A nanobody against a bacterial carbon storage regulator

The starting design is a nanobody modelled against the strands and loops of the bacterial carbon storage regulator, with its long CDR3 running along one strand and its framework, CDR1 and CDR2 gathered around a neighbouring turn.

Target sequence: MQNTDKIKVVTESGQSLEVLVTSISAEAIWVLIGEGPHSSKCKLEPTRNGLAYAGSIMGREIIYQRSVKNVREELAQKGQGGASHRWKR

Starting nanobody: QVQLQESGGGLVQAGGSLRLSCAASGSIFGIIEMGWYRQAPGKEREFVAGITSGDSTKYADSVKGRFTISRDNDTVYLQMNSLKPEDTAVYYCAALQVDVARGGAALLYWGQGTQVTVSS

Predicted starting complex, target first:
């Protein structure tokens, strides 16, 4: 479930590319471009305004259109789990 | 399903020129960009030049003004002029494909590499 997460990034020309997320944090999103032995890792880092994550492939910028705030909120929700996990300690 | 066949590498004196070629074959529909990377011994593979299906070009700063990428159908060329010893590397052709049938999945293909050696 978690290891098959896919996201769409957009190139400068507006082309949408589906890539595989290999790790995610508010500070960096790592994606895999390609499959198997023909894959390449790409790091997406927050843009200066925090409204997106940016990286590059073949010398060109690719953009994941999610804000750092939204990513941080999503990670916090997953870390809390359901309400039942609060009492499990 | 995409094969990339490179040619044109070799030994050249500093200041000389070489022209690399990369022919794409197989299931080539959906290739949106082709280009070149290079890897020198002990270094990471680095981007050199790329060209899109719309003929937009991009170059690494270290090669701007000396290298020219061009395209003719399914073949991409890298004209390398004013070569320097630091250009010595294995040059890899790369192709980025978008697979519309798989939701726009990005696929990245690499050639086997061709050696370029620039002597003083």
């Amino acid at each position: 479930m978690q290891n098959t997460d896919k996201i769409k990034v957009v190139t400068e020309s507006g082309q949408s590319l589906e890539v595989l997320v290999t790790s995610i944090s508010a500070e960096a999103i790592w994606v895999l471009i390609g499959e198997g032995p023909h894959s390449s890792k790409c790091k997406l880092e927050p843009t200066r305004n925090g409204l997106a994550y940016a990286g590059s492939i073949m010398g060109r910028e690719i953009i994941y259109q999610r804000s750092v705030k939204n990513v941080r909120e999503e990670l916090a929700q997953k870390g809390q789990g359901g309400a039942s996990h609060r009492w499990k300690r | 399903q995409v094969q990339l066949q490179e040619s044109g590498g070799g030994l050249v004196q500093a200041g000389g020129s070489l022209r690399l070629s990369c022919a794409a074959s197989g299931s080539i529909f959906g290739i949106i960009e082709m280009g070149w990377y290079r890897q020198a011994p002990g270094k990471e593979r680095e981007f050199v030049a790329g060209i899109t299906s719309g003929d937009s070009t991009k170059y690494a700063d270290s090669v701007k003004g000396r290298f020219t990428i061009s395209r003719d159908n399914d073949t991409v060329y890298l004209q390398m002029n004013s070569l320097k010893p630091e250009d010595t590397a294995v040059y890899y052709c790369a192709a980025l494909q978008v697979d519309v049938a798989r939701g726009g999945a990005a696929l990245l293909y690499w050639g086997q590499g061709t050696q370029v050696t620039v002597s003083s």

Numbering is sequential along each chain. The nanobody's Tyr37, Phe47 and Glu33 surround target Met58, while Glu33, Thr52 and Ser56 meet target Arg60. CDR3 makes backbone hydrogen bonds with target Glu18 and Gly34 and rests against the target's Leu17, Ile33 and Ile57.

Every structure and every change in binding here is computed, with nothing measured at the bench. Each mutant is built on the running best and compared with it, and its mutations are kept only if it is predicted to be stronger.

The first mutant has methionine in place of Ile32, asparagine in place of Val98 and glutamate in place of Gly103. Val98 packs against target Gln15 and Leu17, which Ile32 only grazes, and Gly103 brushes target Lys8 and Glu18. It is expected to be a weaker binder. Met32 reaches Gln15, but Asn98 loses Leu17 and Glu103 finds no steady partner. Giving up a hydrophobic contact may be part of the cost.

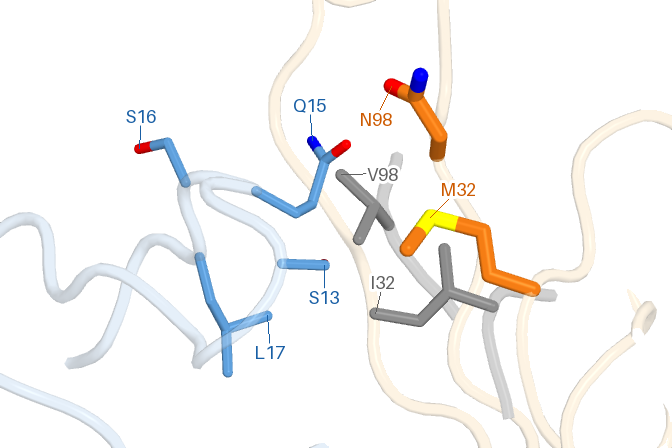
Asparagine in place of Val98 and methionine in place of Ile32 near target Gln15 and Leu17, with old side chains gray, new ones orange and target residues blue. In every panel, a dashed line is a polar contact in that particular model; the text goes by what most predictions agree on, which may be fewer bonds.

Next come valine in place of Met34 and phenylalanine in place of Gly35, both at the fringe of target Met58. A much weaker binder is expected, and the complex has no reliable model. An aromatic ring may not fit where glycine sat.

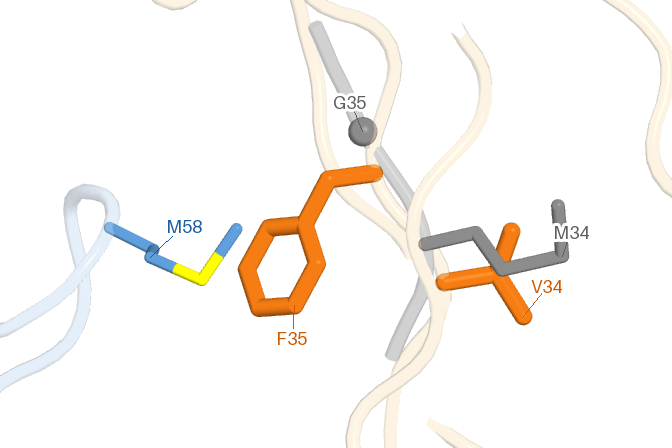
Phenylalanine in place of Gly35 and valine in place of Met34, beside target Met58.

Another mutant carries aspartate in place of Ser56, which hydrogen bonds to target Arg60, and serine in place of Ala101, which has no regular contact. Predicted binding is essentially unchanged, so the starting design stays. Asp56 forms a salt bridge with Arg60, perhaps an even trade for the serine's hydrogen bond.

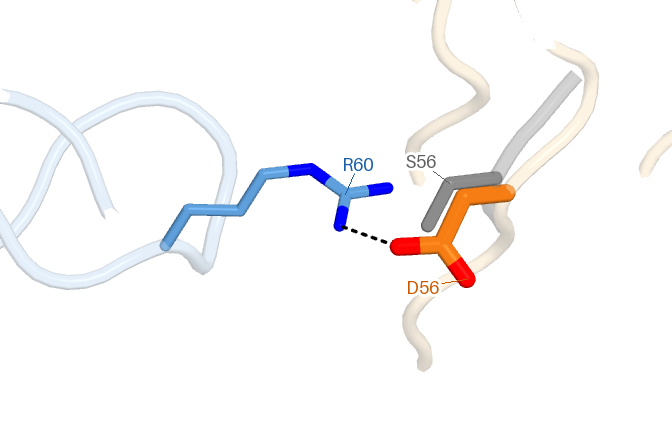
Aspartate in place of Ser56, with target Arg60.

Leucine in place of Thr52 comes with leucine in place of Ala105 and threonine in place of Ala106. Thr52 lies against target Arg60, Ala105 skims target Glu18, and Ala106 makes the backbone bonds to target Glu18 and Gly34. The expectation is a weaker binder. Leu105 reaches target Leu20, but the Gly34 bond goes and the nanobody's Glu33 and Ser56 lose some hold on Arg60, which may outweigh the gain.

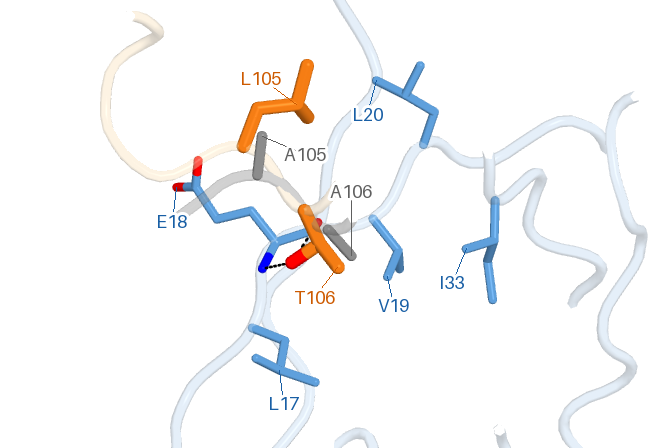
Threonine in place of Ala106 and leucine in place of Ala105, along target Leu17 to Leu20 and Ile33.

The next mutant puts serine in place of Gly35, near target Met58, and glutamine in place of Leu108, which packs against target Ile33. It is expected to bind far more weakly and settles into no dependable orientation. Crowding at 35 or a polar group on a hydrophobic patch could be responsible.

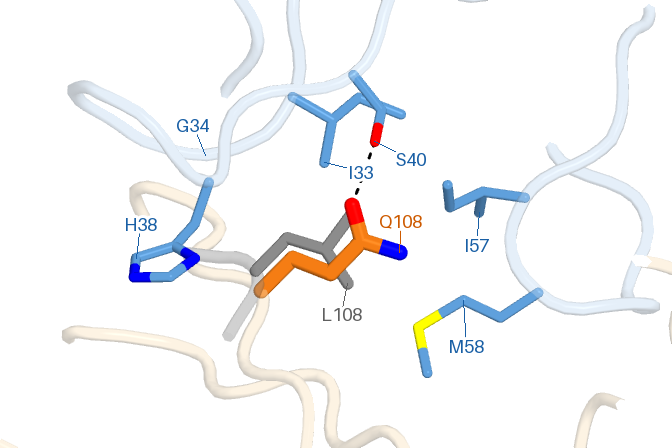
Glutamine in place of Leu108, near target Ile33, Ile57 and Met58.

Valine in place of Ile32, serine in place of Ala94 and valine in place of Ala106 follow. Ile32 lightly touches target Gln15 and Leu17, Ala94 does the same to target Met58, and Ala106 bonds to the target backbone. This should be a much weaker binder, by prediction. With no trustworthy structure, the contacts cannot say why.

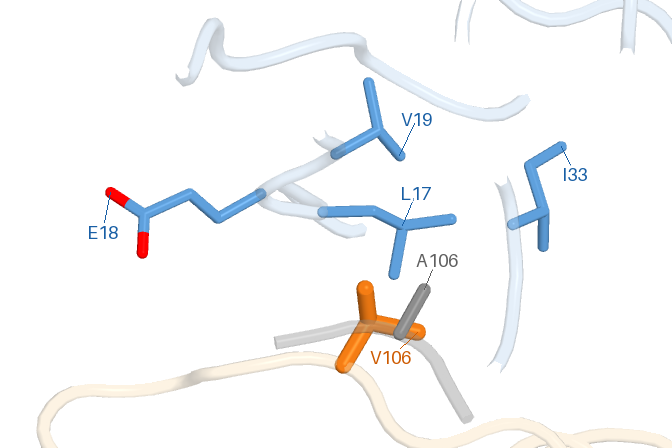
Valine in place of Ala106, near target Leu17, Glu18 and Ile33.

Now asparagine goes in place of Gly104, whose backbone pairs with target Glu18, and methionine in place of Leu108, against target Ile33. This mutant is expected to be a stronger binder and becomes the running best. Asn104 keeps the pairing and adds a hydrogen bond to the backbone of target Ser16. Met108 touches both Ile33 and target Met58, plausibly because a flexible hydrophobic chain can span them. Either mutation could account for the gain.

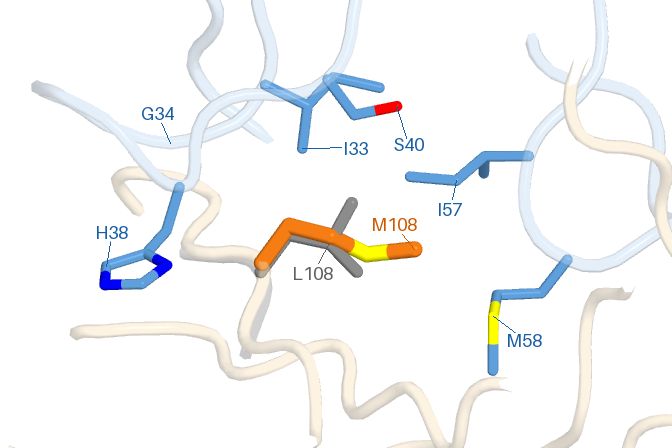
Methionine in place of Leu108, near target Ile33, Ile57 and Met58.

On that background come leucine in place of Gly50, which grazes target Arg60, and asparagine in place of Gly103, whose backbone now bonds to target Lys8. A weaker binder is predicted. Leu50 packs against target Gly59 and Arg60, and Asn103 bonds to target Lys8 and Glu18, but the nanobody's Ser56 loses its bonds to Arg60. The leucine's bulk may displace that arginine.

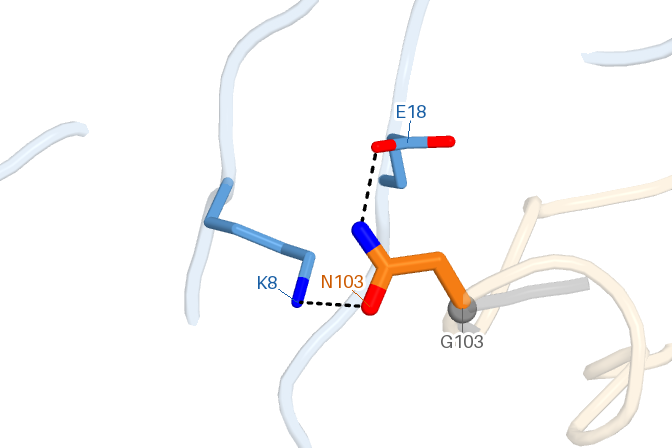
Asparagine in place of Gly103, with target Lys8 and Glu18.

The following mutant has asparagine in place of Gly35, threonine in place of Ser56 and serine in place of Arg102. These positions respectively brush target Met58, bond to target Arg60 and form a salt bridge with target Glu35. It is expected to be far weaker, and cannot be placed with confidence. The salt bridge is forfeited, though a side chain at 35 is again a suspect.

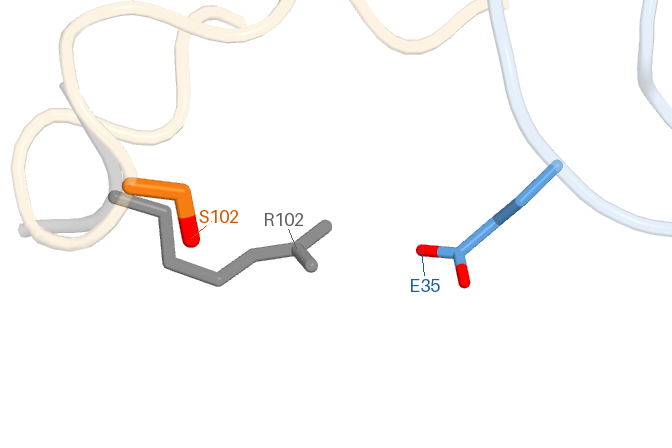
Serine in place of Arg102, with target Glu35.

Serine in place of Phe29, which has no steady target contact, is paired with proline in place of Ala106, the backbone partner of target Glu18 and Gly34. The pair is expected to make a stronger binder, and both are kept. Ser29 stays clear of the target. Pro106 gives up the backbone bonds and packs against target Ile33, while the nanobody's Gln1, Leu107 and Met108 gain contacts with target His38. Proline may stiffen CDR3 in a useful shape, although it is not tested alone.

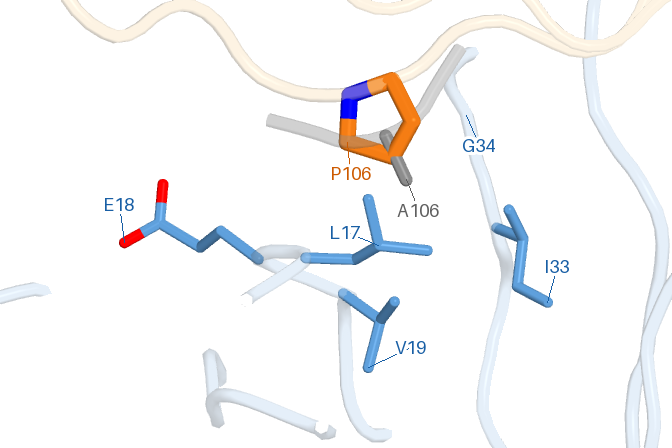
Proline in place of Ala106, near target Glu18, Ile33 and Gly34.

In CDR2, a mutant takes serine in place of Gly50, glycine in place of Asp55 and proline in place of Thr57. Gly50 and Thr57 graze target Arg60, and Asp55 has no lasting contact. Again a stronger binder is expected, and this becomes the running best. Ser50 packs against target Met58 and hydrogen bonds to its backbone, suggesting that a small polar group suits this spot. Gly55 and Pro57 add no contacts but could shape the loop.

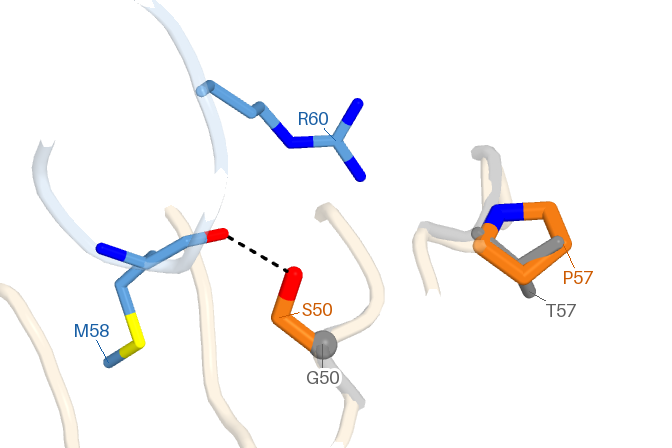
Serine in place of Gly50 and proline in place of Thr57, with target Met58 and Arg60.

Then come isoleucine in place of Lys58, alanine in place of Gly103 and aspartate in place of Asn104. Lys58 rests on target Gly59, Gly103 skims target Glu18, and Asn104 bonds to target Ser16 and Glu18. Expected binding is about the same, and the running best stands. Ile58 shifts onto target Arg60, and Asp104 exchanges the Ser16 hydrogen bond for a salt bridge with target Lys8, apparently a fair swap.

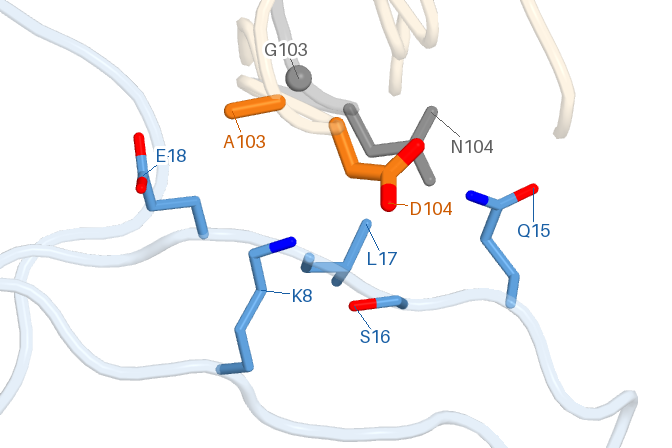
Aspartate in place of Asn104 and alanine in place of Gly103, near target Lys8, Ser16 and Glu18.

Another mutant has leucine in place of Pro57, at the edge of target Arg60, and leucine in place of Ala94, which now packs against target Met58. It is expected to be a much weaker binder. Leu94 still touches Met58, but the nanobody's Leu96 and Met108 no longer do, as though the larger residue crowds them out.

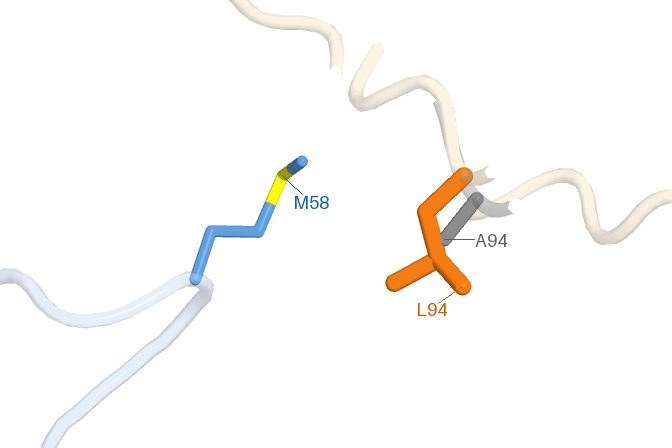
Leucine in place of Ala94, with target Met58.

Glycine in place of Ser50, methionine in place of Pro57 and valine in place of Ala94 are tried together. Ser50 and Ala94 both contact target Met58, and Pro57 brushes target Arg60. The prediction is a weaker binder. The bond from position 50 disappears, and the nanobody's Met108 leaves target Met58 and Ser39, consistent with a disturbed pocket.

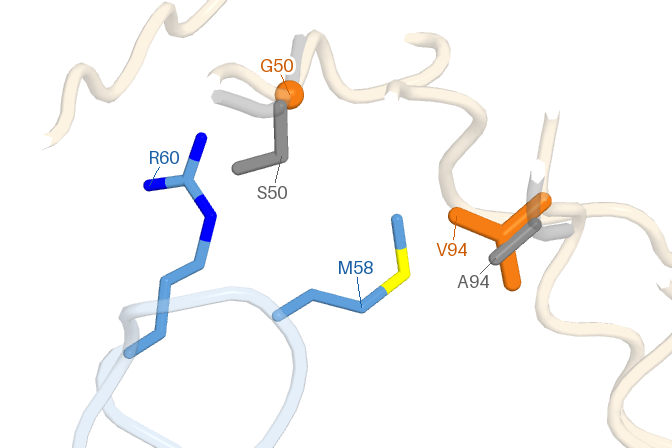
Glycine in place of Ser50 and valine in place of Ala94, with target Met58 and Arg60.

The next mutant combines leucine in place of Gly35, arginine in place of Leu96 and aspartate in place of Asn104. Gly35 borders target Met58, Leu96 packs against target Ile57 and Met58, and Asn104 bonds to target Ser16 and Glu18. Far weaker binding is expected, with no credible arrangement of the complex. Asp104 was tolerated earlier, so bulk at 35 or a buried charge at 96 is the likelier cause.

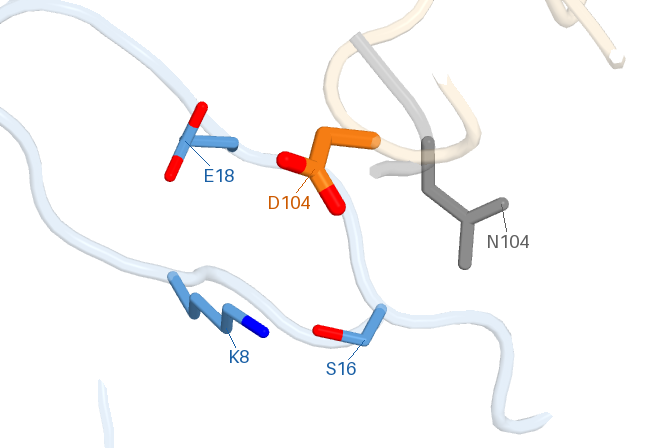
Aspartate in place of Asn104, laid onto the earlier design's pose, near target Lys8, Ser16 and Glu18.

Glutamine in place of Ile32, which grazes target Gln15, accompanies valine in place of Glu33, which packs against target Met58 and Arg60 and forms a salt bridge with the latter. This one is expected to be a weaker binder. Gln32 bonds to Gln15 and Val33 keeps the packing, so the missing salt bridge is a plausible reason.

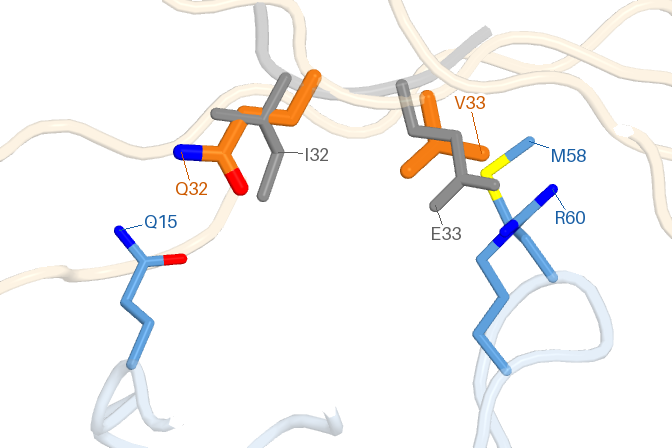
Valine in place of Glu33 and glutamine in place of Ile32, with target Gln15, Met58 and Arg60.

A further mutant has glycine in place of Ser56, whose backbone bonds to target Arg60, and phenylalanine in place of Leu96, against target Ile57 and Met58. A much weaker binder is expected. Gly56 keeps its bond and Phe96 also reaches target Leu17, but the nanobody's Asn104 loses its pairing with target Glu18 and its Leu107 leaves target Glu35. The ring may lever CDR3 out of position.

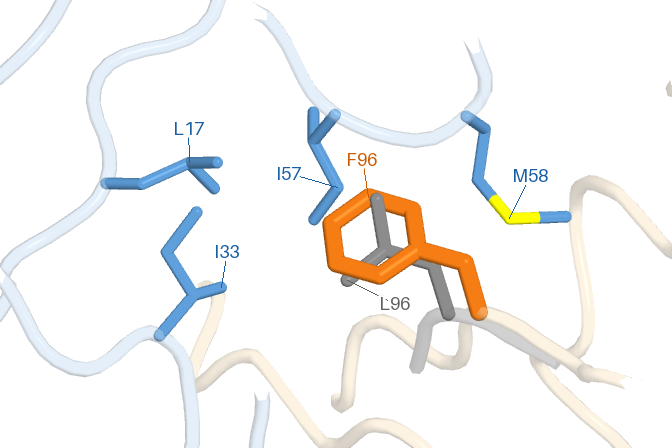
Phenylalanine in place of Leu96, among target Leu17, Ile33, Ile57 and Met58.

The best design overall carries Ser29, Ser50, Gly55, Pro57, Asn104, Pro106 and Met108. It is expected to be a much stronger binder than the start, and its interface is modelled with confidence.

Final nanobody: QVQLQESGGGLVQAGGSLRLSCAASGSISGIIEMGWYRQAPGKEREFVASITSGGSPKYADSVKGRFTISRDNDTVYLQMNSLKPEDTAVYYCAALQVDVARGNAPLMYWGQGTQVTVSS

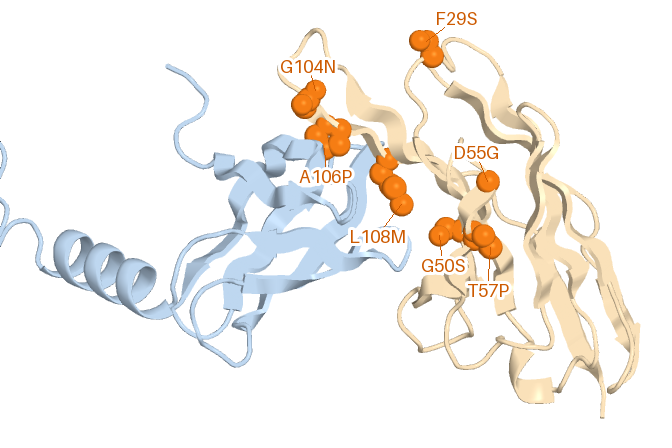
The whole final complex, with the target pale blue, the nanobody pale orange and side chains that differ from the start as orange spheres.

The predictions favor a close fit around target Met58, built from the nanobody's aromatic Tyr37 and Phe47, a small hydrogen-bonding Ser50, a compact Ala94, and hydrophobic Leu96 and Met108. They favor an acidic residue at nanobody position 33 for target Arg60. In CDR3 they favor asparagine or aspartate at 104, its backbone paired with target Glu18, along with valine at 98 against target Leu17, proline at 106 against target Ile33, and Met108 bonded to the backbone of target His38 and Ser39. Although these mutations were always tested in combination, the pattern argues against any side chain at nanobody position 35, bulk at 50 or 94, a ring or charge at 96, and polar residues at 98 or 108.